The target is a RelE/ParE-family toxin from Burkholderia cepacia, the toxic half of a bacterial toxin-antitoxin pair. The binder is an antibody Fv. H: marks its heavy chain and L: its light chain, each numbered sequentially as shown; target residues carry no prefix.

Target sequence: MQTVAYEIRFFSEQVEAGVFALPKTLTARFFALADRMEQYGPNLGKPHTRPTGDGLYEMRLKGREGSARVFYCAVVKRRIVMLHSFV

Starting binder, the first baseline: VH: QVQLVQSGAEVKKPGSSVKVSCKASGGSLRYFAVGWVRQAPGQGLEWVGSVYLVFGIINYARKFQGRVTITADKSSNIAYMELTSLRFEDTAVYYCARGWGYVDLPTMRLQSLSFAVWGQGTTVTVSS VL: QSALTQPPSASGSPGQSVTISCTGTYNSIEKNDGVSWYQQHAGKVPKLMIFELDMRDSGVPDRFSGSKSGNTASLTVSGLQAEDEADYYCSSWDLSLNVLVFGGGTKLTVL

Backbone model:
């Protein structure tokens, strides 16, 4: 029996646009981690992700341009919703 | 787990066409790039083309321009590659793959493309 | 040219390091950090190892590393193990032609 997989979503068009506007290597790390989240779920572990409580998680992006963070949550057990990004 | 499941093997005559499907399950094509990469027997990897639905970007390798069409439908989670005017040298395994790339937003031009999830491959044999 | 040039073969003994080169152009390698490396074991589908020049995909051991100098990118595999025996392909986006290009592949043999 296949395990239930996850699907990445963005809370709003503004959040989506913010993620796609990140610097090149930070955007690449985001999607590499998002790909893994669809395969393994919202908590990939340090140093990439950590839970912050109440279903909320923080994704840490590191790259040549510096760092960024993306907050997200798991709503209904198969969706991972990106809530906010900042540098 | 995200899986890309491709349609079955095809045997075609020169001059005909083939359409290979690629269904994503356990994940989505919505925010990722989908590409097609082929491998002839005993040979290396060769990119055919890709689609990036969220940006509306489609690119084809020059040698396939004019005889390949790549589409994807985010609602059904199926991507397709259709290759026309088949030749003997088109005999290969055709992989679909899902990945990501950087898009320069001011120009809407792709600057990188990488593929992490791969389908099982579809063997296309062109023989008379 | 739109192709990337790799040596057809490379080899090393267990525990050693090997470097596989990938030579392109100004627009495919020198100006662009969009280089990826794929591993392919015989009869298997390709596996992404490195993307964006030097970023490892999840689960890839840190003994795999990427770099470049001029228009040549390199994959270095340190601490060679028997399971590293495979074909390795580089790829990069050519900024001028707007196409993804692959290298011809390198067969890595672990002696």

The site lies mainly on target helices. Phe20, Phe31 and several alanines offer greasy surface, with Phe10 on a neighbouring strand. Around them sit acidic residues (Glu7, Glu16, Asp35, Glu38) and basic ones (Lys24, Arg29, Arg36, Arg64). The heavy chain covers most of the greasy and acidic surface, while the light chain faces most of the basic residues.

No measured affinities support the outcomes below: structures and rankings alike are computed.

## H:Trp100Tyr

In CDR-H3, H:Trp100 packs against target Ala28, Phe31, Ala32 and Asp35. What happens when a smaller aromatic residue replaces it?

Prediction: The mutant is a poorer predicted binder, so the baseline stays. H:Tyr100 still packs on Ala28 and Phe31 and reaches Thr27, but loses Ala32 and Asp35. Tyrosine's smaller side chain probably covers less of this helical surface.

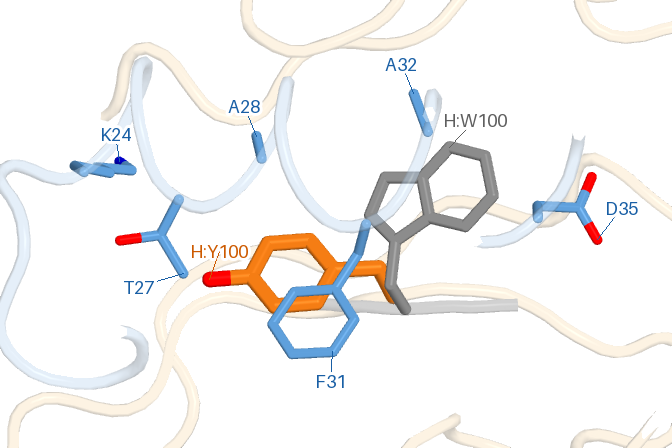
Close-up of H:Trp100Tyr, old side chain gray and new one orange, with target residues including Ala28, Phe31, Ala32 and Asp35 in blue. Each close-up shows one of several predicted models, with close polar atoms joined by dashes; the description keeps to bonds found in a majority of the models.

## L:Asp33Ser

L:Asp33, in CDR-L1, packs on target Arg64 and forms a salt bridge with it. Does binding depend on that charge?

Prediction: Binding is expected to stay about the same, and the mutation is not carried forward. L:Ser33 makes only slight contact with Lys24 and Arg64. The neutral side chain gives up the salt bridge, but L:Asp54 also pairs with Arg64 in the baseline, which may soften the loss.

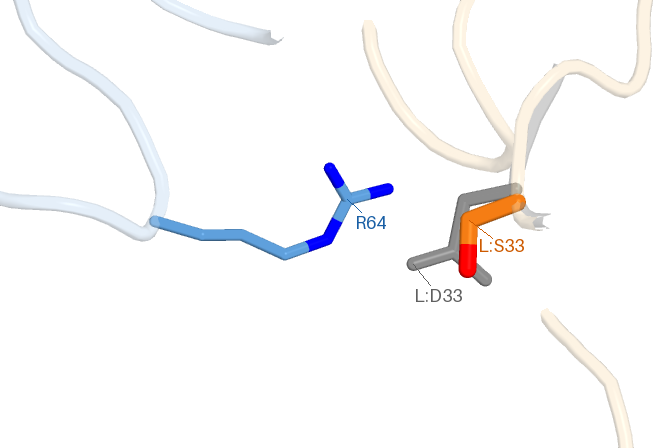
Close-up of L:Asp33Ser beside target Arg64.

## H:Phe55Ile with L:Met55Tyr

H:Phe55, in CDR-H2, packs on target Phe20. L:Met55, in CDR-L2, packs on Thr25 and Arg29. How does the mutant fare when both change?

Prediction: The pair is predicted to impair binding severely, and the baseline is kept. The model settles on no reliable arrangement, so there are no new contacts to read. Losing the aromatic ring facing Phe20 may contribute, but the two mutations cannot be separated here.

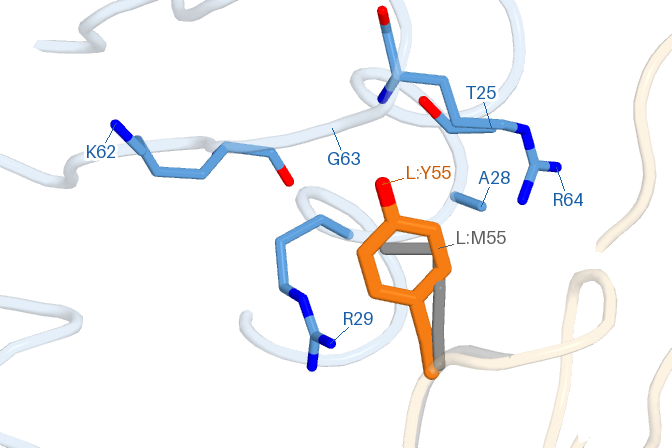
Close-up of L:Met55Tyr, laid onto the earlier design's pose, with target residues including Thr25 and Arg29.

## L:Ser28Thr

L:Ser28 lies in CDR-L1 and has no steady contact with the target. Does one extra methyl group matter here?

Prediction: No real change is expected, and the baseline stands. L:Thr28 has no steady target contact either, which fits a position outside the working interface.

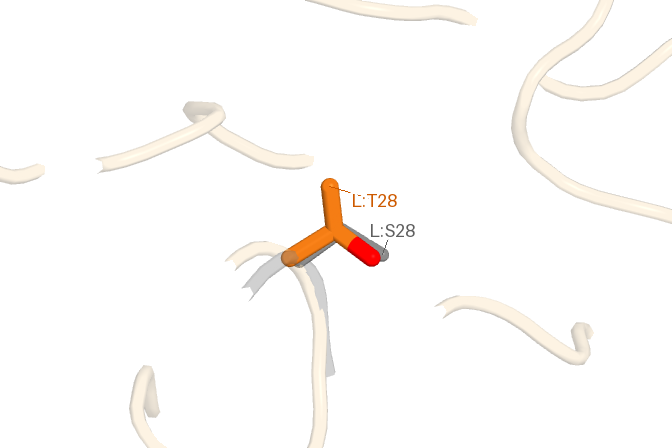
Close-up of L:Ser28Thr, with no target residue close enough to be drawn.

## H:Gly26Lys with H:Tyr102Lys

H:Gly26, in CDR-H1, lightly touches target Ala5, Tyr6 and Glu38. H:Tyr102, in CDR-H3, packs on Lys24. What do two new positive charges do?

Prediction: The modelled interaction gets much weaker, and neither mutation is kept. No dependable pose emerges for the mutant. A lysine at H:102 would probably face the like charge of Lys24, though the share of each mutation remains unknown.

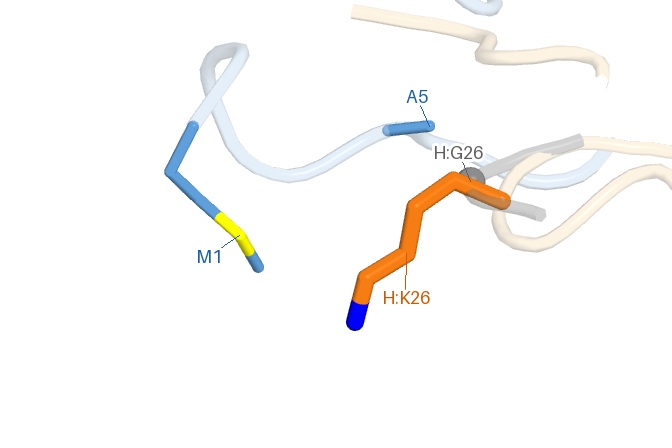
Close-up of H:Gly26Lys near target Met1 and Ala5.

## H:Gly27Arg with H:Phe32Glu

Both residues lie in CDR-H1. H:Gly27 grazes target Tyr6 and Glu38, while H:Phe32 packs on Phe31, Ala34 and Asp35. Can a basic and an acidic side chain take their places?

Prediction: This mutant is expected to be a far weaker binder, and the baseline is unchanged. Again the model gives no trustworthy placement. The glutamate would bring negative charge to a patch that already holds Asp35 and Glu38, a plausible cause, but the arginine's effect is not isolated.

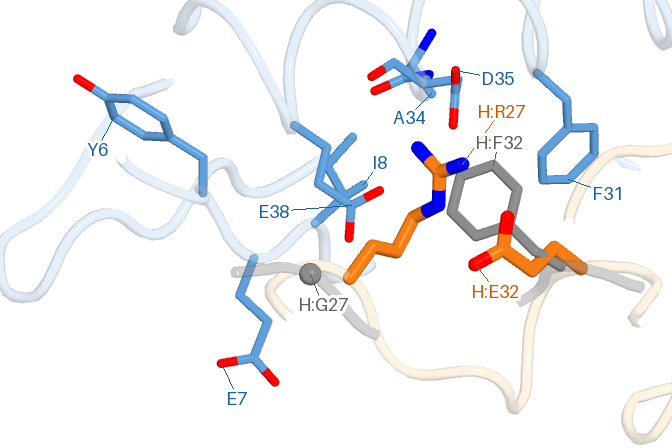
Close-up of H:Gly27Arg and H:Phe32Glu, with target residues including Phe31, Ala34, Asp35 and Glu38.

## H:Ser112Ala

H:Ser112, in CDR-H3, makes only a light contact with target Lys24. What follows from removing its hydroxyl?

Prediction: The mutation is predicted to improve binding, and H:Ala112 joins the baseline. Yet the alanine touches Lys24 just as lightly as the serine did, so the contacts do not explain the gain.

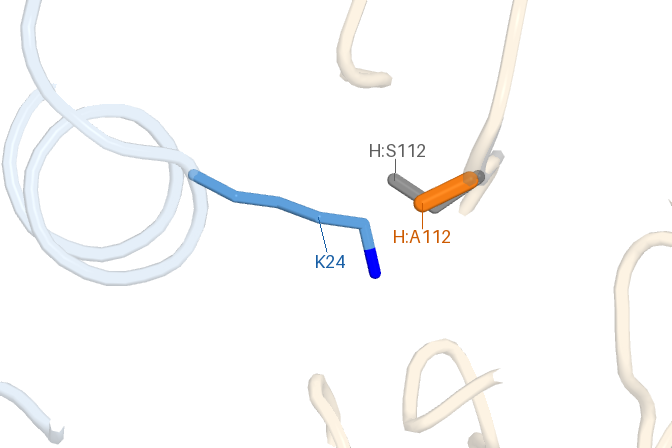
Close-up of H:Ser112Ala beside target Lys24.

## H:Gly27Val with H:Leu53Pro

H:Gly27 lightly touches target Ala5, Tyr6, Glu7 and Glu38. H:Leu53, in CDR-H2, has no steady target contact. What does the mutant gain or lose when both change?

Prediction: The mutant is a better predicted binder, and both mutations enter the baseline. H:Val27 now packs on Glu7, while H:Pro53 remains without steady contact. The backbone hydrogen bond from H:Ser28 to Glu38 disappears. Valine's added bulk may help, but the credit cannot be divided between the two.

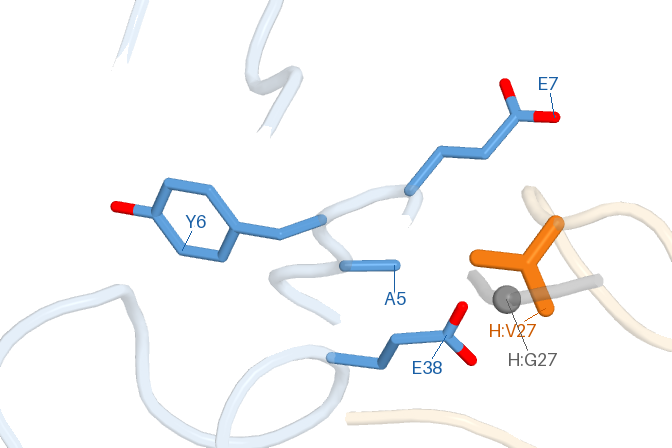
Close-up of H:Gly27Val near target Ala5, Tyr6, Glu7 and Glu38.

## H:Phe32Leu

In the current baseline H:Phe32 packs on target Phe31, Ala34, Asp35 and Glu38. Is a greasy side chain without a ring enough?

Prediction: The mutation is predicted to diminish binding greatly, so H:Phe32 stays. No reliable pose is found for the mutant. Leucine is hydrophobic too, which suggests that the aromatic ring itself matters beside Phe31.

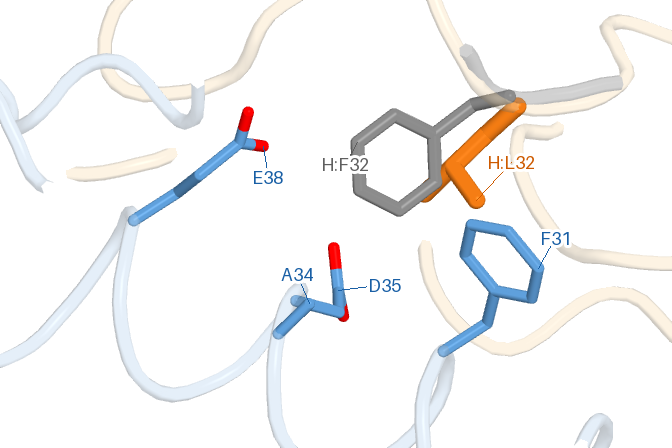
Close-up of H:Phe32Leu, with target Phe31, Ala34, Asp35 and Glu38.

## H:Phe55Ser

H:Phe55 packs on target Phe20. What if a small polar residue stands there instead?

Prediction: Here the modelled interaction gets weaker, and the baseline is retained. H:Ser55 has no steady target contact. Packing of H:Val27 on Glu7 and of H:Tyr31 on Glu16 is lost as well. Serine is probably too small and polar to replace a ring against Phe20.

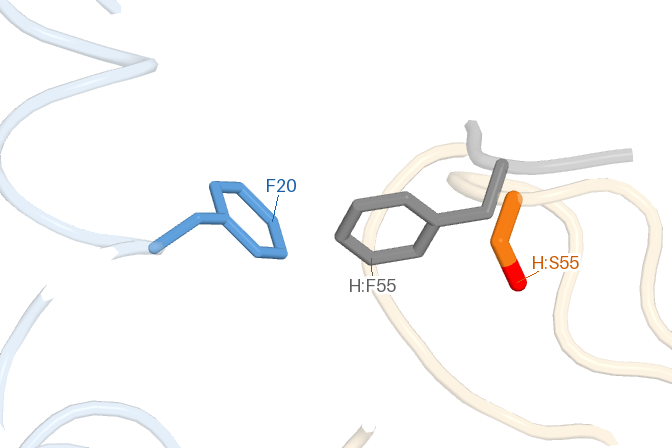
Close-up of H:Phe55Ser beside target Phe20.

## L:Ser58Gln

L:Ser58, in CDR-L2, packs on target Arg36. Does a longer polar side chain find more to hold?

Prediction: The mutant ranks about level with the baseline, which is left as it was. L:Gln58 keeps its packing on Arg36 and adds a hydrogen bond to His48, while L:Asp57 gains a salt bridge with Arg36. Why these additions bring no predicted benefit is not clear from the contacts.

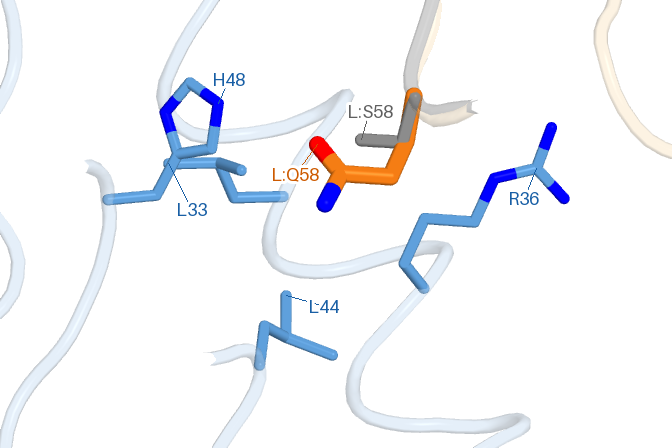
Close-up of L:Ser58Gln, with target residues including Arg36 and His48.

## H:Phe32Trp

H:Phe32 still packs on target Phe31, Ala34, Asp35 and Glu38. What does a larger aromatic side chain do?

Prediction: The mutation is predicted to boost binding, and H:Trp32 becomes part of the baseline. It packs on the same four residues. Nearby, the H:Ser28 backbone hydrogen-bonds to Glu7, H:Arg30 forms a salt bridge with Glu16, and H:Tyr31 hydrogen-bonds to Glu16. The larger aromatic surface likely suits this patch.

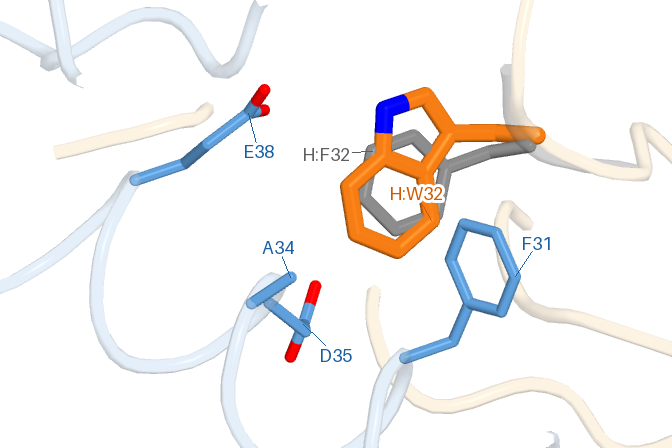
Close-up of H:Phe32Trp, with target Phe31, Ala34, Asp35 and Glu38.

## H:Ala112Gln

H:Ala112 lightly touches target Lys24. Does a longer, polar side chain make more of that neighbour?

Prediction: Binding is expected to be essentially unchanged, and H:Ala112 remains. H:Gln112 makes the same light contact with Lys24, consistent with the flat result.

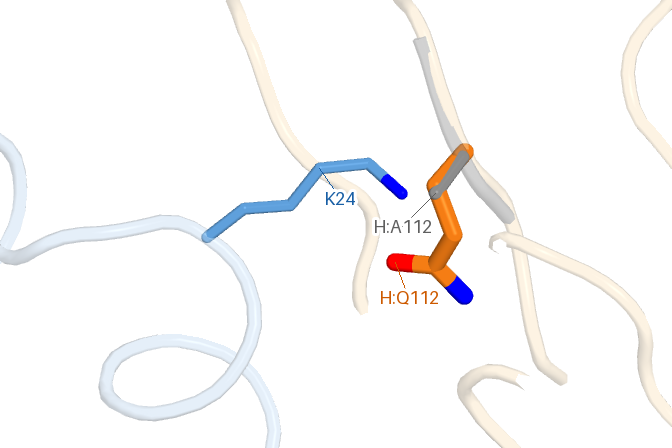
Close-up of H:Ala112Gln beside target Lys24.

## H:Val27Gly with H:Ala112Ser

This mutant restores two original residues while keeping H:Pro53 and H:Trp32. H:Val27 packs on target Glu7, and H:Ala112 lightly touches Lys24. What does the double reversal do?

Prediction: It is expected to be a weaker binder, so the baseline keeps both residues. H:Gly27 only grazes Ala5, Tyr6, Glu7 and Glu38, and H:Ser112 still just touches Lys24. H:Ser28 now packs on Glu7 but loses its backbone hydrogen bond there, and H:Arg30 and H:Tyr31 lose their polar contacts with Glu16. Less bulk at H:27 may matter, though the reversals are not separated.

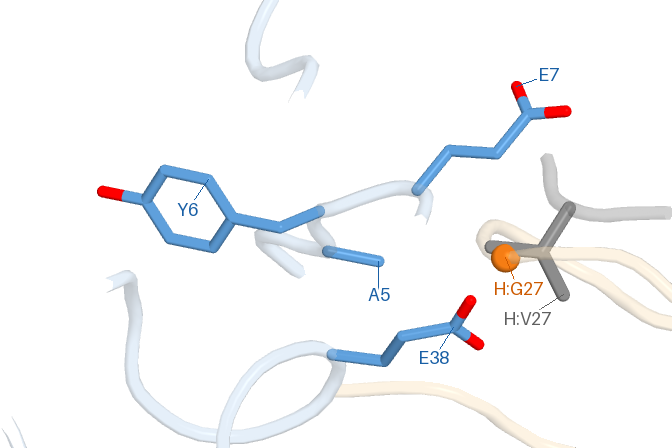
Close-up of H:Val27Gly near target Ala5, Tyr6, Glu7 and Glu38.

## H:Val117Tyr

H:Val117, in CDR-H3, lightly touches target Asp35 and Gln39. Does a large side chain that can hydrogen-bond improve on it?

Prediction: The mutation is predicted to impair binding, and H:Val117 stays. H:Tyr117 packs on Asp35 and Gln39 and hydrogen-bonds to Gln39, while H:Tyr102 gains packing on Thr27. But H:Val27 loses its packing on Glu7, H:Ser28 its backbone hydrogen bond to Glu7, and H:Arg30 its salt bridge with Glu16. Those losses may outweigh the local gains.

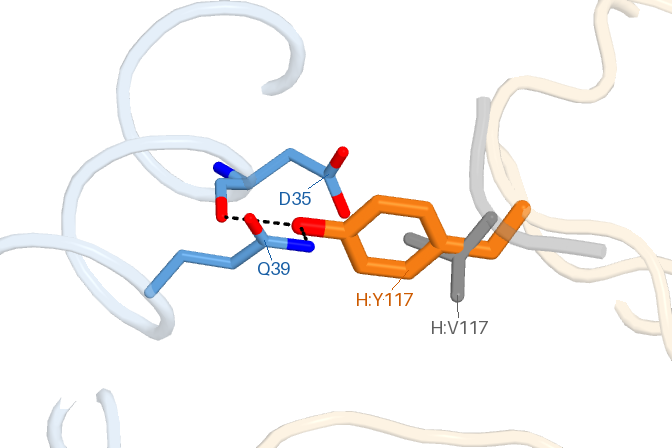
Close-up of H:Val117Tyr beside target Asp35 and Gln39.

## What this target wants

The best design overall is the last baseline, carrying H:Gly27Val, H:Phe32Trp, H:Leu53Pro and H:Ser112Ala. It is predicted to bind far better than the starting design.

Final binder: VH: QVQLVQSGAEVKKPGSSVKVSCKASGVSLRYWAVGWVRQAPGQGLEWVGSVYPVFGIINYARKFQGRVTITADKSSNIAYMELTSLRFEDTAVYYCARGWGYVDLPTMRLQALSFAVWGQGTTVTVSS VL: QSALTQPPSASGSPGQSVTISCTGTYNSIEKNDGVSWYQQHAGKVPKLMIFELDMRDSGVPDRFSGSKSGNTASLTVSGLQAEDEADYYCSSWDLSLNVLVFGGGTKLTVL

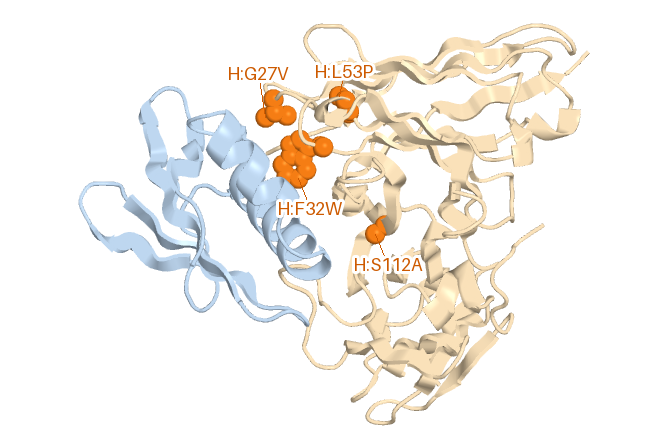
The whole final complex, target pale blue and binder pale orange, with side chains that differ from the start as orange spheres.

The predictions favor large aromatic side chains against the helices. At H:32, facing Phe31, Ala34, Asp35 and Glu38, tryptophan ranks above phenylalanine, and leucine far below; glutamate also does badly, though only alongside another mutation. At H:100, tryptophan is preferred to tyrosine. At H:55, phenylalanine suits Phe20 better than serine does, while isoleucine was tried only in a failing pair.

Charge should complement the surface. In the final model H:Arg98 pairs with Asp35 and Glu38, H:Arg30 with Glu16, and L:Glu52 and L:Asp54 with Arg64. These pairings were not tested directly, and losing the one at L:Asp33 costs little. Adding lysine near Lys24, or acid near Asp35 and Glu38, looks risky, but both cases come from double mutants.

Valine at H:27 appears useful, though never tested alone. At H:112, alanine beats serine and glutamine matches alanine, for no visible reason. Finally, H:117 is a caution: new contacts at one position do not guarantee stronger predicted binding if others are lost nearby.